# Fitting a helical minibinder to a Gemmata protein domain

How does a helix grip a surface that offers so few large hydrophobic side chains? The target is a carboxypeptidase regulatory-like domain-containing protein from Gemmata, and the site consists mostly of strands and loops rich in glycine, proline and small polar residues. A binder has to cover the scattered nonpolar patches while leaving exposed polar groups with a partner or access to water.

Target sequence: MTTGFPARKLSGAVFVVLCLVAGCSSQKPTASVSGTVSYNGKPQTVGSINLISDTGSGGQAILSENGAFKIEGPLDATEYKVFLQPPVPGQLPPGTKQPPAAKFNLPPKFQQPNSSGVRITLKQGTNDGVVIELKD

Starting design, a 64-residue minibinder: SEELKRRIIAPGILQSLFRAANKARFFYEEAEDGEEKEELKKMYDALQEAVMAYFELYQRLLQQ

Structure prediction before any mutation:
């Protein structure tokens, strides 16, 4: 007798219909991220971290004195290439001294997303405690 | 020119593009279904394309 046939033909394709009712909060299929960046074991405290996806979504955050960053989004829940940029002169109020460019010593490869070798994947919702280590 | 190249790769351009795109997306997700929502989606998509175009130029110029 044929015994292994049940359940497999169930109409699994029917339940796509209801997600629209779940309410406004479930309408944020987006991500945020926070974490730290280090270079060769030292916190990277100068410059900005940048995330860019294959579709052009992404974001930027200024690194704090502890190498910490936060990008509130909205970001896609997807994979991102990570790269850093030197401090942006126009991000400070007029008349404020700028961080010295000499303290941004990252090798050029970490300043380009395709050569940095660093990728992170964000899940929907909050992604805390992401550790980004840049190593030569 | 090398000065123009340096100005193009400066960090502010990408930051501005991301900021605009994220704002467009925020409004798109809040908008009620209809013509305005479709237009906000188109604006967001165009900003993403601009990010990708700038990114390709950025990478090419940095490799020189």
């Amino acid at each position: 007798m044929t015994t292994g046939f049940p359940a497999r033909k169930l109409s699994g394709a029917v339940f796509v219909v209801l997600c629209l009712v779940a309410g406004c909060s479930s309408q944020k299929p987006t991500a945020s991220v926070s974490g730290t960046v280090s270079y060769n074991g030292k916190p990277q405290t100068v410059g900005s971290i940048n995330l860019i996806s294959d579709t052009g979504s992404g974001g930027q955050a200024i690194l704090s004195e502890n190498g910490a960053f936060k990008i509130e989004g909205p970001l896609d829940a997807t994979e991102y290439k990570v790269f850093l940029q030197p401090p942006v002169p126009g991000q400070l109020p007029p008349g404020t001294k700028q961080p010295p460019a000499a303290k941004f010593n990252l090798p050029p490869k970490f300043q380009q997303p395709n050569s940095s070798g660093v990728r992170i994947t964000l899940k929907q919702g909050t992604n805390d405690g992401v550790v980004i280590e840049l190593k030569d | 020119s090398e000065e123009l190249k340096r100005r193009i790769i400066a960090p502010g351009i990408l930051q501005s593009l991301f900021r605009a795109a994220n704002k467009a997306r925020f409004f798109y997700e809040e908008a009620e279904d209809g013509e305005e929502k479709e237009e906000l989606k188109k604006m967001y998509d165009a900003l993403q394309e601009a990010v990708m175009a700038y990114f390709e130029l950025y990478q090419r110029l940095l490799q020189q």

Every structure and outcome here is computed, so the effects on binding are plausible estimates and not measurements.

The binder's second helix runs from Pro11, beside target Val88, past Phe18, over target Gly58 and Gly59, to Arg25, which forms a salt bridge with target Asp76. Its third helix reaches from target Gly56 across Ile52 and Phe83 to the Gln111–Asn114 segment. Each variant is compared with the template, the best design up to that point, and all substitutions are in the binder.

## The start of the second helix

G12I weakens predicted binding. Binder Gly12 only grazes target Val88, and with isoleucine there the model cannot place the binder reliably. A branched side chain may crowd this spot or disturb the start of the helix, but without a dependable structure that remains conjecture.

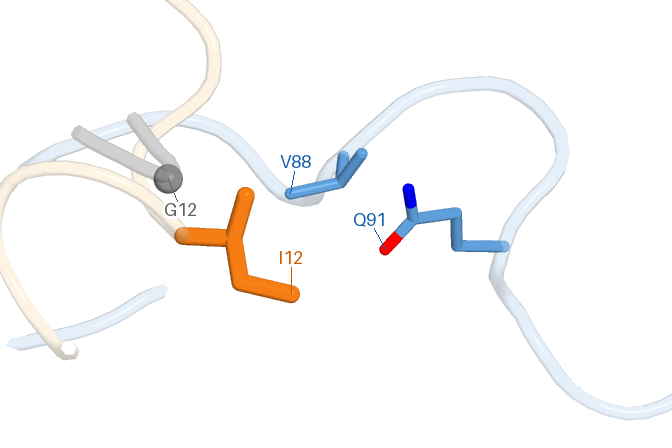
G12I near target Val88 and Gln91, with the old side chain in gray, the new one in orange and target residues in blue. In every panel, a dashed line is a polar contact in that particular model; only those that persist from model to model count as bonds in the text.

P11A ranks about level with the template. Binder Pro11 rests against target Gln85, Pro86 and Val88, and alanine keeps all but Val88. Elsewhere, binder Arg7 gains a hydrogen bond to target Gln111, while binder Tyr58 loses its contacts with target Phe83 and Gln85. These changes may offset each other, and the template keeps proline.

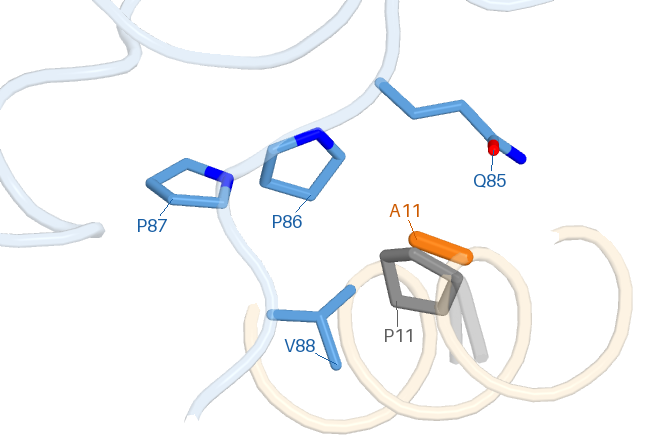
P11A beside target Gln85, Pro86, Pro87 and Val88.

## The central strands and their rim

Together, P11D, F18T, M52V and Q63T make predicted binding much weaker. In the template, binder Pro11 sits by target Val88, Phe18 covers target Gly58 and Gly59, Met52 lies along target Asp54 to Gly56, and Gln63 just brushes target Gln112. The variant has no reliable placement. Shorter side chains at 18 and 52 could leave gaps, and aspartate brings charge to a largely nonpolar contact, but no single substitution can be blamed.

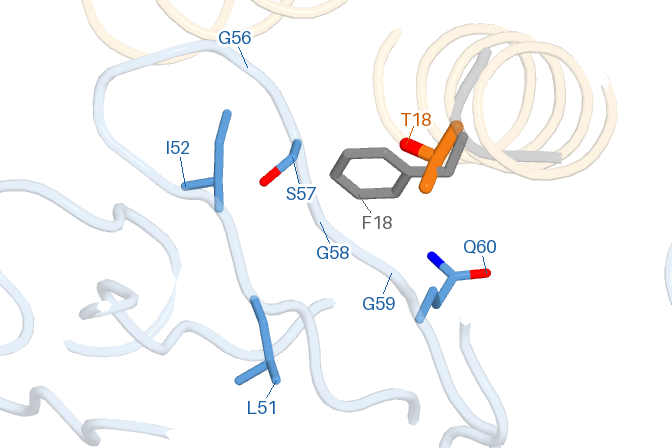
F18T, with the variant laid onto the template's pose, near target Ile52, Gly58, Gly59 and Gln60.

The combination F18Y, N22Q, M52K and L62Y also ranks far lower. It alters the binder residues that meet target Gly58 and Gly59, Pro74, the Asp54–Gly56 turn and Gln112, respectively, and again no convincing complex emerges. Added bulk or polarity may be hard to accommodate, though the effects cannot be separated.

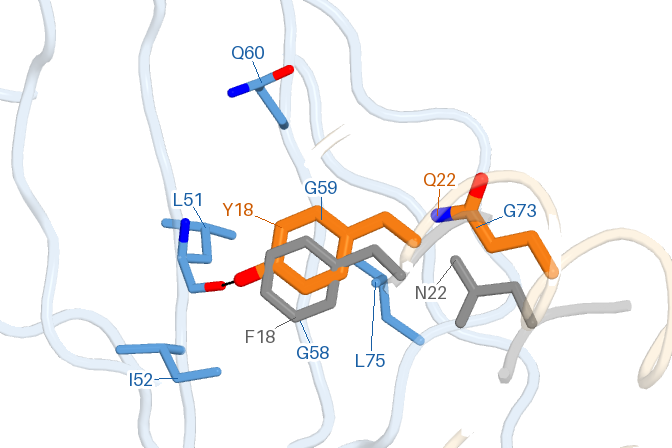
F18Y and N22Q near target Ile52, Gly58, Gly59, Gln60 and Gly73.

With F55W, predicted binding is weaker. Binder Phe55 fits against target Ile52 and Pro113, whereas the tryptophan variant has no trustworthy position on the target. The larger indole ring plausibly needs more room than this patch provides.

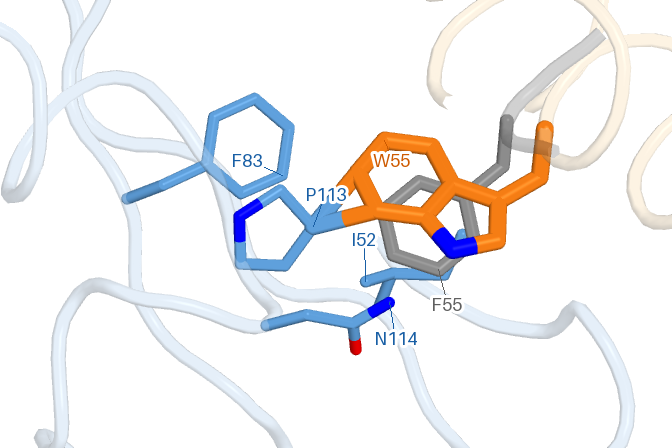
F55W among target Ile52, Phe83, Pro113 and Asn114.

## The Asn114 loop

Q59E makes predicted binding much stronger. Binder Gln59 hydrogen-bonds to the backbone and side chain of target Asn114, and glutamate keeps these bonds while easing away from Pro113. A charged carboxylate may be a better acceptor for the NH groups there, although the contacts themselves change little. Farther off, binder Asn22 and Glu29 pick up target Gly73 and Thr30. This variant becomes the template.

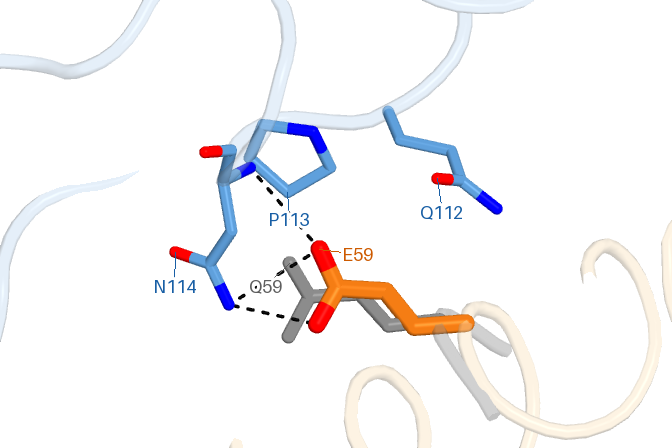
Q59E beside target Gln112, Pro113 and Asn114.

## The Pro74 and Asp76 end

K37Q ranks far below the new template. Neither lysine nor glutamine at this third-helix position holds a lasting contact with the target. Binder Asn22, Arg25 and Glu29 nevertheless lose their packing on target Gly73, Pro74 and Thr30. An indirect effect through the binder's shape or charge is possible, but the contacts do not reveal the cause.

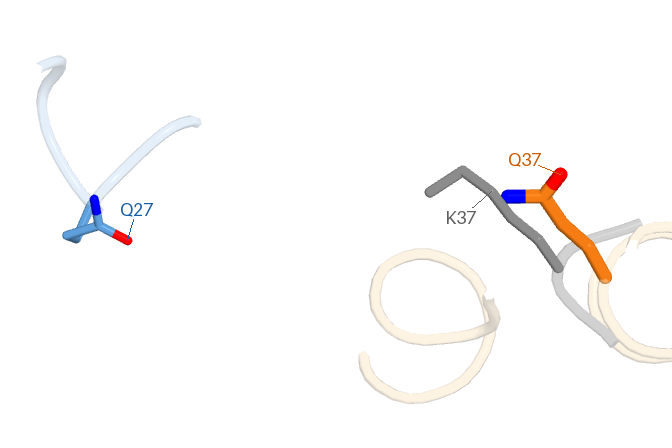
K37Q, shown with target Gln27.

Predicted binding falls sharply with R25M. Binder Arg25 lies against target Pro74 and pairs with Asp76. Methionine still meets Pro74 and adds Pro29, but it cannot form the salt bridge, and binder Asn22 and Glu29 also slip off target Gly73 and Thr30. Nonpolar packing appears to be a poor exchange for this charge pair.

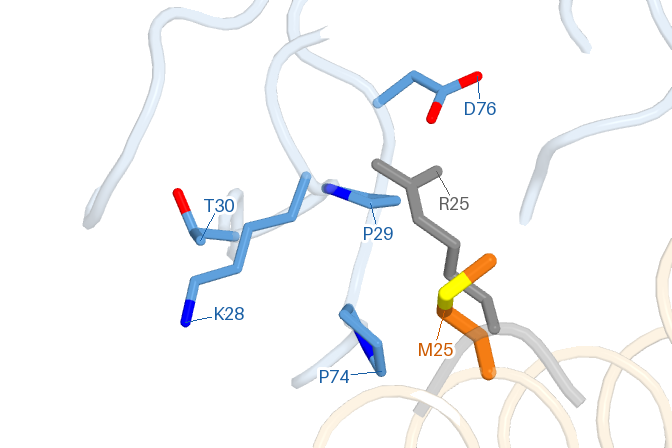
R25M near target Pro29, Thr30, Pro74 and Asp76.

## The Ile52 and Phe83 patch

F55L ranks far higher. In this template binder Phe55 touches target Ile52, Phe83 and Pro113, while leucine keeps only Ile52. Meanwhile binder Leu14 packs against target Phe83, and binder Gln48 gains hydrogen bonds to target Thr55 and the Ser57 backbone. Given the tryptophan result, a reasonable inference is that less bulk lets the helices seat better. Leu55 joins Glu59 in the template.

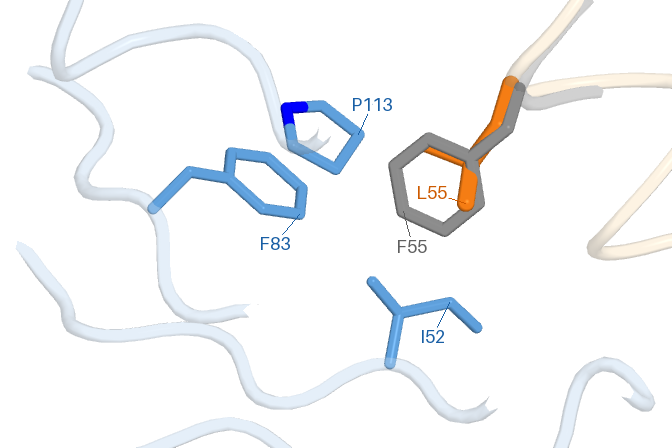
F55L against target Ile52, Phe83 and Pro113.

## The Gln85 and Val88 edge

P11E leaves predicted binding much weaker. Binder Pro11 packs against target Gln85 and Val88, but glutamate only skims Val88 and Gln91. The distant hydrogen bonds from binder Gln48 disappear too, suggesting that a long, charged side chain here shifts the whole binder.

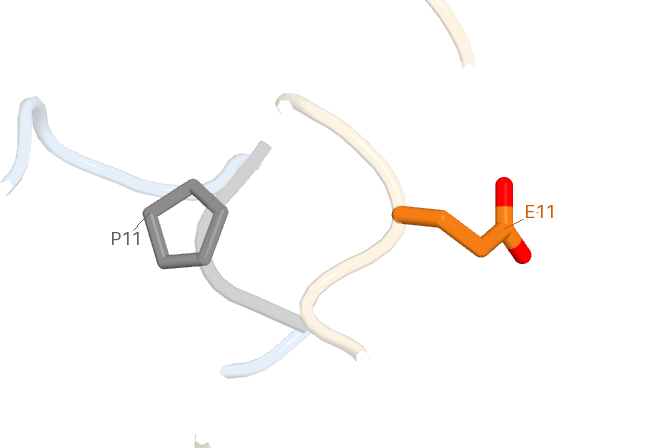
P11E, with the template laid onto the variant's pose and no target residue close enough to be drawn.

P11V likewise ranks far lower. Valine is nonpolar, yet it retains none of proline's packing, and binder Phe26 and Tyr58 lose target Pro74 and Phe83. Since alanine was tolerated in the starting design, the ring itself may be dispensable. The position seems to need a compact residue suited to the start of a helix, which valine's branching may not allow.

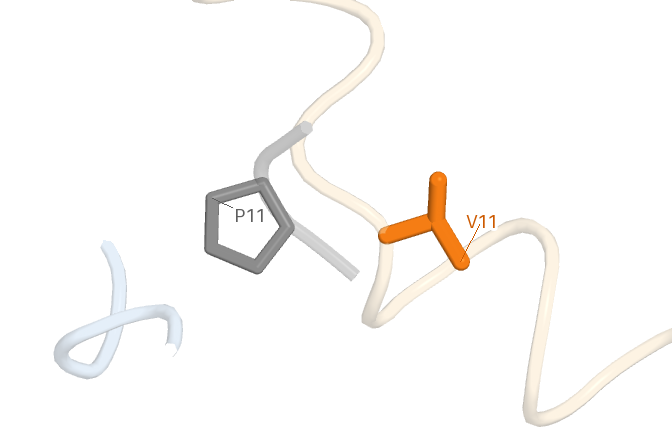
P11V, with the template laid onto the variant's pose and no target residue near enough to show.

## The Thr55 turn and the wider interface

Predicted binding is stronger with Q15G, E39L, Q48R and M52K combined. Binder Gly15 gives up most of glutamine's contact with target Gln60, which now hydrogen-bonds to the backbone of binder Pro11, and binder Leu14 gains target Asn50. Position 39 stays clear of the target. Binder Arg48 bonds to the target's Thr55 backbone in place of glutamine's bonds to the Thr55 side chain and Ser57 backbone, while Lys52 packs on target Thr55 and Gly56 as methionine did.

Removing a side chain at 15 may allow a closer approach, but no substitution is isolated, and all four enter the template. M52K also appeared in an earlier low-ranking group, a reminder that a group's outcome says little about each member.

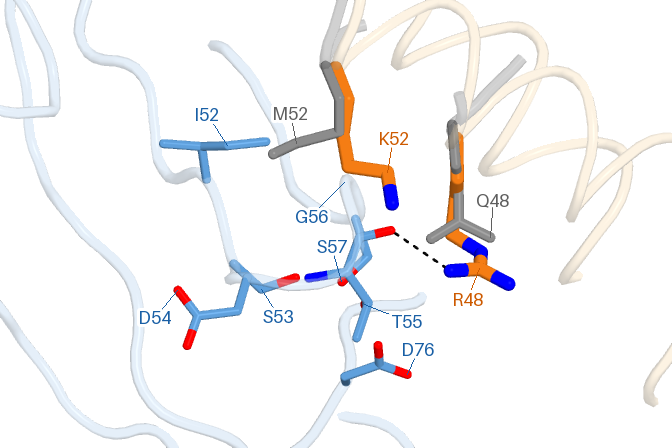
Q48R and M52K along target Asp54, Thr55, Gly56 and Ser57.

The set P11A, F26R, R48Q and E59Q ranks lower. Binder Ala11 loses the backbone bond to target Gln60 and most of proline's packing. Binder Arg26 keeps phenylalanine's contact with target Pro74 and adds a bond to the Gly73 backbone, while Gln48 trades the target's Thr55 backbone for that of Ser57. Binder Gln59 loses the hydrogen bonds to target Asn114. That reversal is a natural suspect after the gain from Q59E, though this variant cannot establish it.

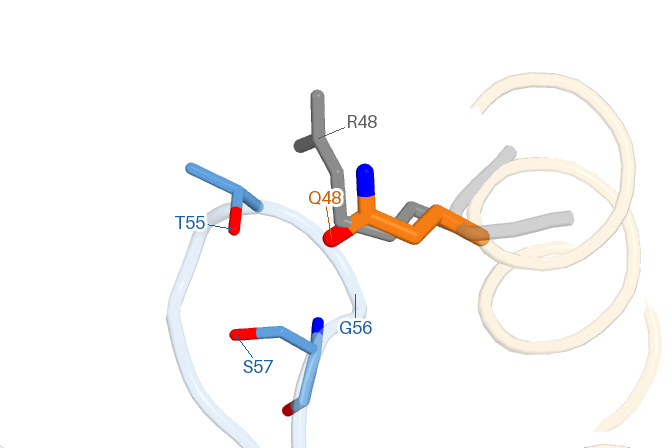
R48Q beside target Thr55, Gly56 and Ser57.

## The glycine-rich strand

F18L makes predicted binding weaker. Binder Phe18 spans target Ile52, Gly58, Gly59 and Gln60, and leucine falls short of Gln60. Binder Arg25 also moves off target Pro74, and Glu59 loosens its hold on target Asn114. Glycines leave a strand's backbone exposed, and a flat aromatic ring probably covers that surface better than a branched chain.

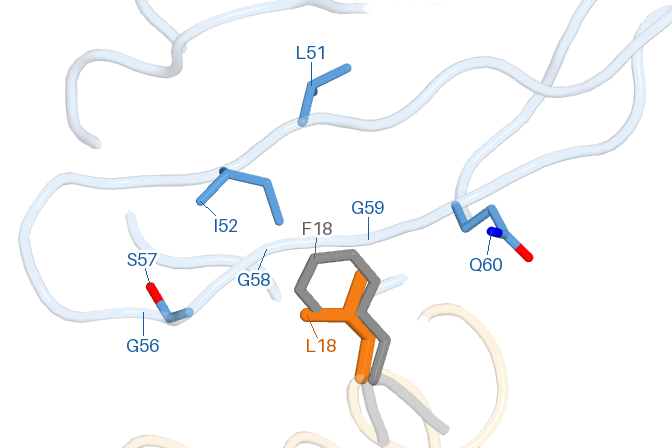
F18L over target Ile52, Gly58, Gly59 and Gln60.

L14G brings a large drop in rank. Binder Leu14 packs against target Asn50 and Phe83, and glycine reaches neither. The bond from the binder's Pro11 backbone to target Gln60 goes as well, as does binder Val51's contact with target Gly56. The substitution likely leaves a cavity and may also make the helix less stable.

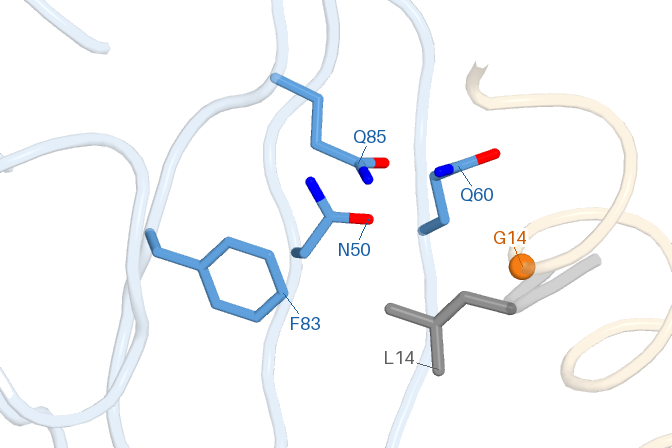
L14G near target Asn50, Gln60, Phe83 and Gln85.

## Side chains along the Thr55 turn

R48Q alone leaves predicted binding essentially unchanged. Both residues lie on target Gly56 and Ser57, with glutamine bonding to the Thr55 side chain and Ser57 backbone instead of the Thr55 backbone. Binder Glu59 loses part of its contact with target Asn114 without evident cost. Arg48 stays, but it is unlikely to explain the earlier group's gain by itself.

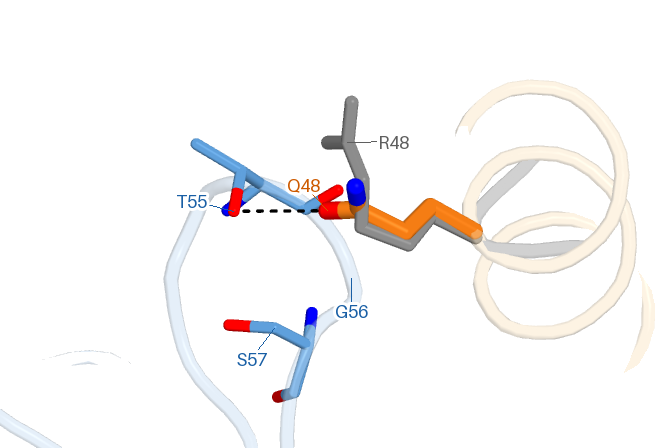
R48Q alone, against target Thr55, Gly56 and Ser57.

K52Q ranks about the same as the template. Glutamine preserves binder Lys52's packing on target Thr55 and Gly56 and adds a hydrogen bond to the Asp54 backbone. That bond may simply replace one with water, giving little net benefit. Lys52 is retained.

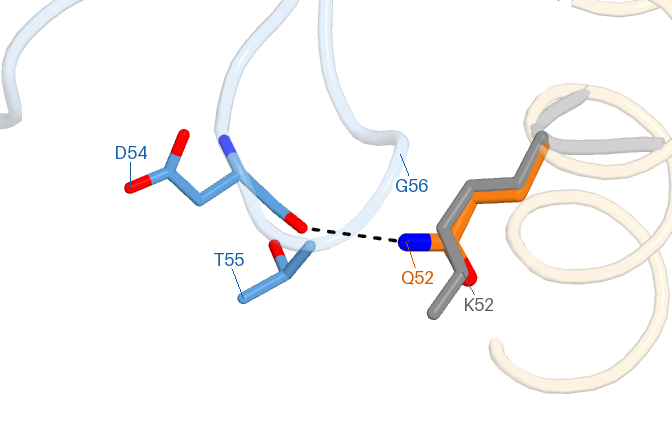
K52Q beside target Asp54, Thr55 and Gly56.

## What this target asks of a binder

The best design overall carries Q15G, E39L, Q48R, M52K, F55L and Q59E. It ranks far above the starting design, and its interface is predicted with confidence.

Final design: SEELKRRIIAPGILGSLFRAANKARFFYEEAEDGEEKELLKKMYDALREAVKAYLELYERLLQQ

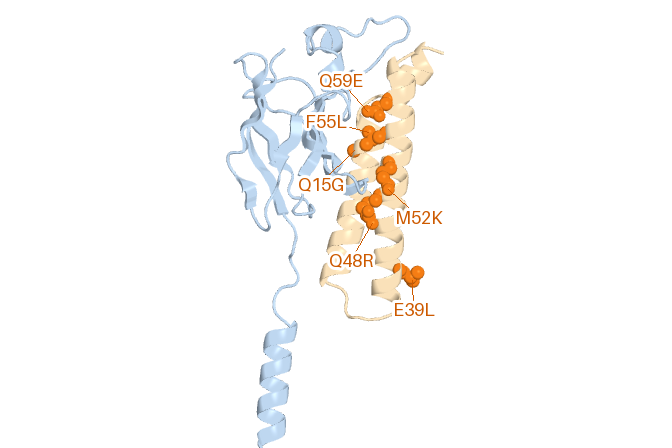
The final complex, with the target in pale blue, the binder in pale orange and side chains that differ from the start as orange spheres.

The predictions favor a nonpolar center with carefully sized side chains. Binder Leu14 covers target Asn50 and Phe83, aromatic Phe18 lies over the glycine-rich strand, and Leu55, preferred to either aromatic tried there, meets target Ile52 and Phe83 in the final model. Binder Pro11 supplies a compact contact with target Gln85 and Val88.

At the ends, they favor a positive residue at binder position 25 facing target Asp76 and a carboxylate at 59 facing target Asn114. Positions 48 and 52 are more forgiving, accepting long polar or positively charged side chains along the Thr55 turn. Binder Val51, Tyr58 and Leu62 add contacts with target Gly56, Phe83 and Gln112, respectively, though none is varied alone.

The modelled results argue against glutamate or valine at 11, isoleucine in place of Gly12, smaller side chains at 14 or 18, extra bulk at 55 and loss of the Arg25 salt bridge. They also favor keeping Lys37, which matters to the prediction despite having no steady contact with the target.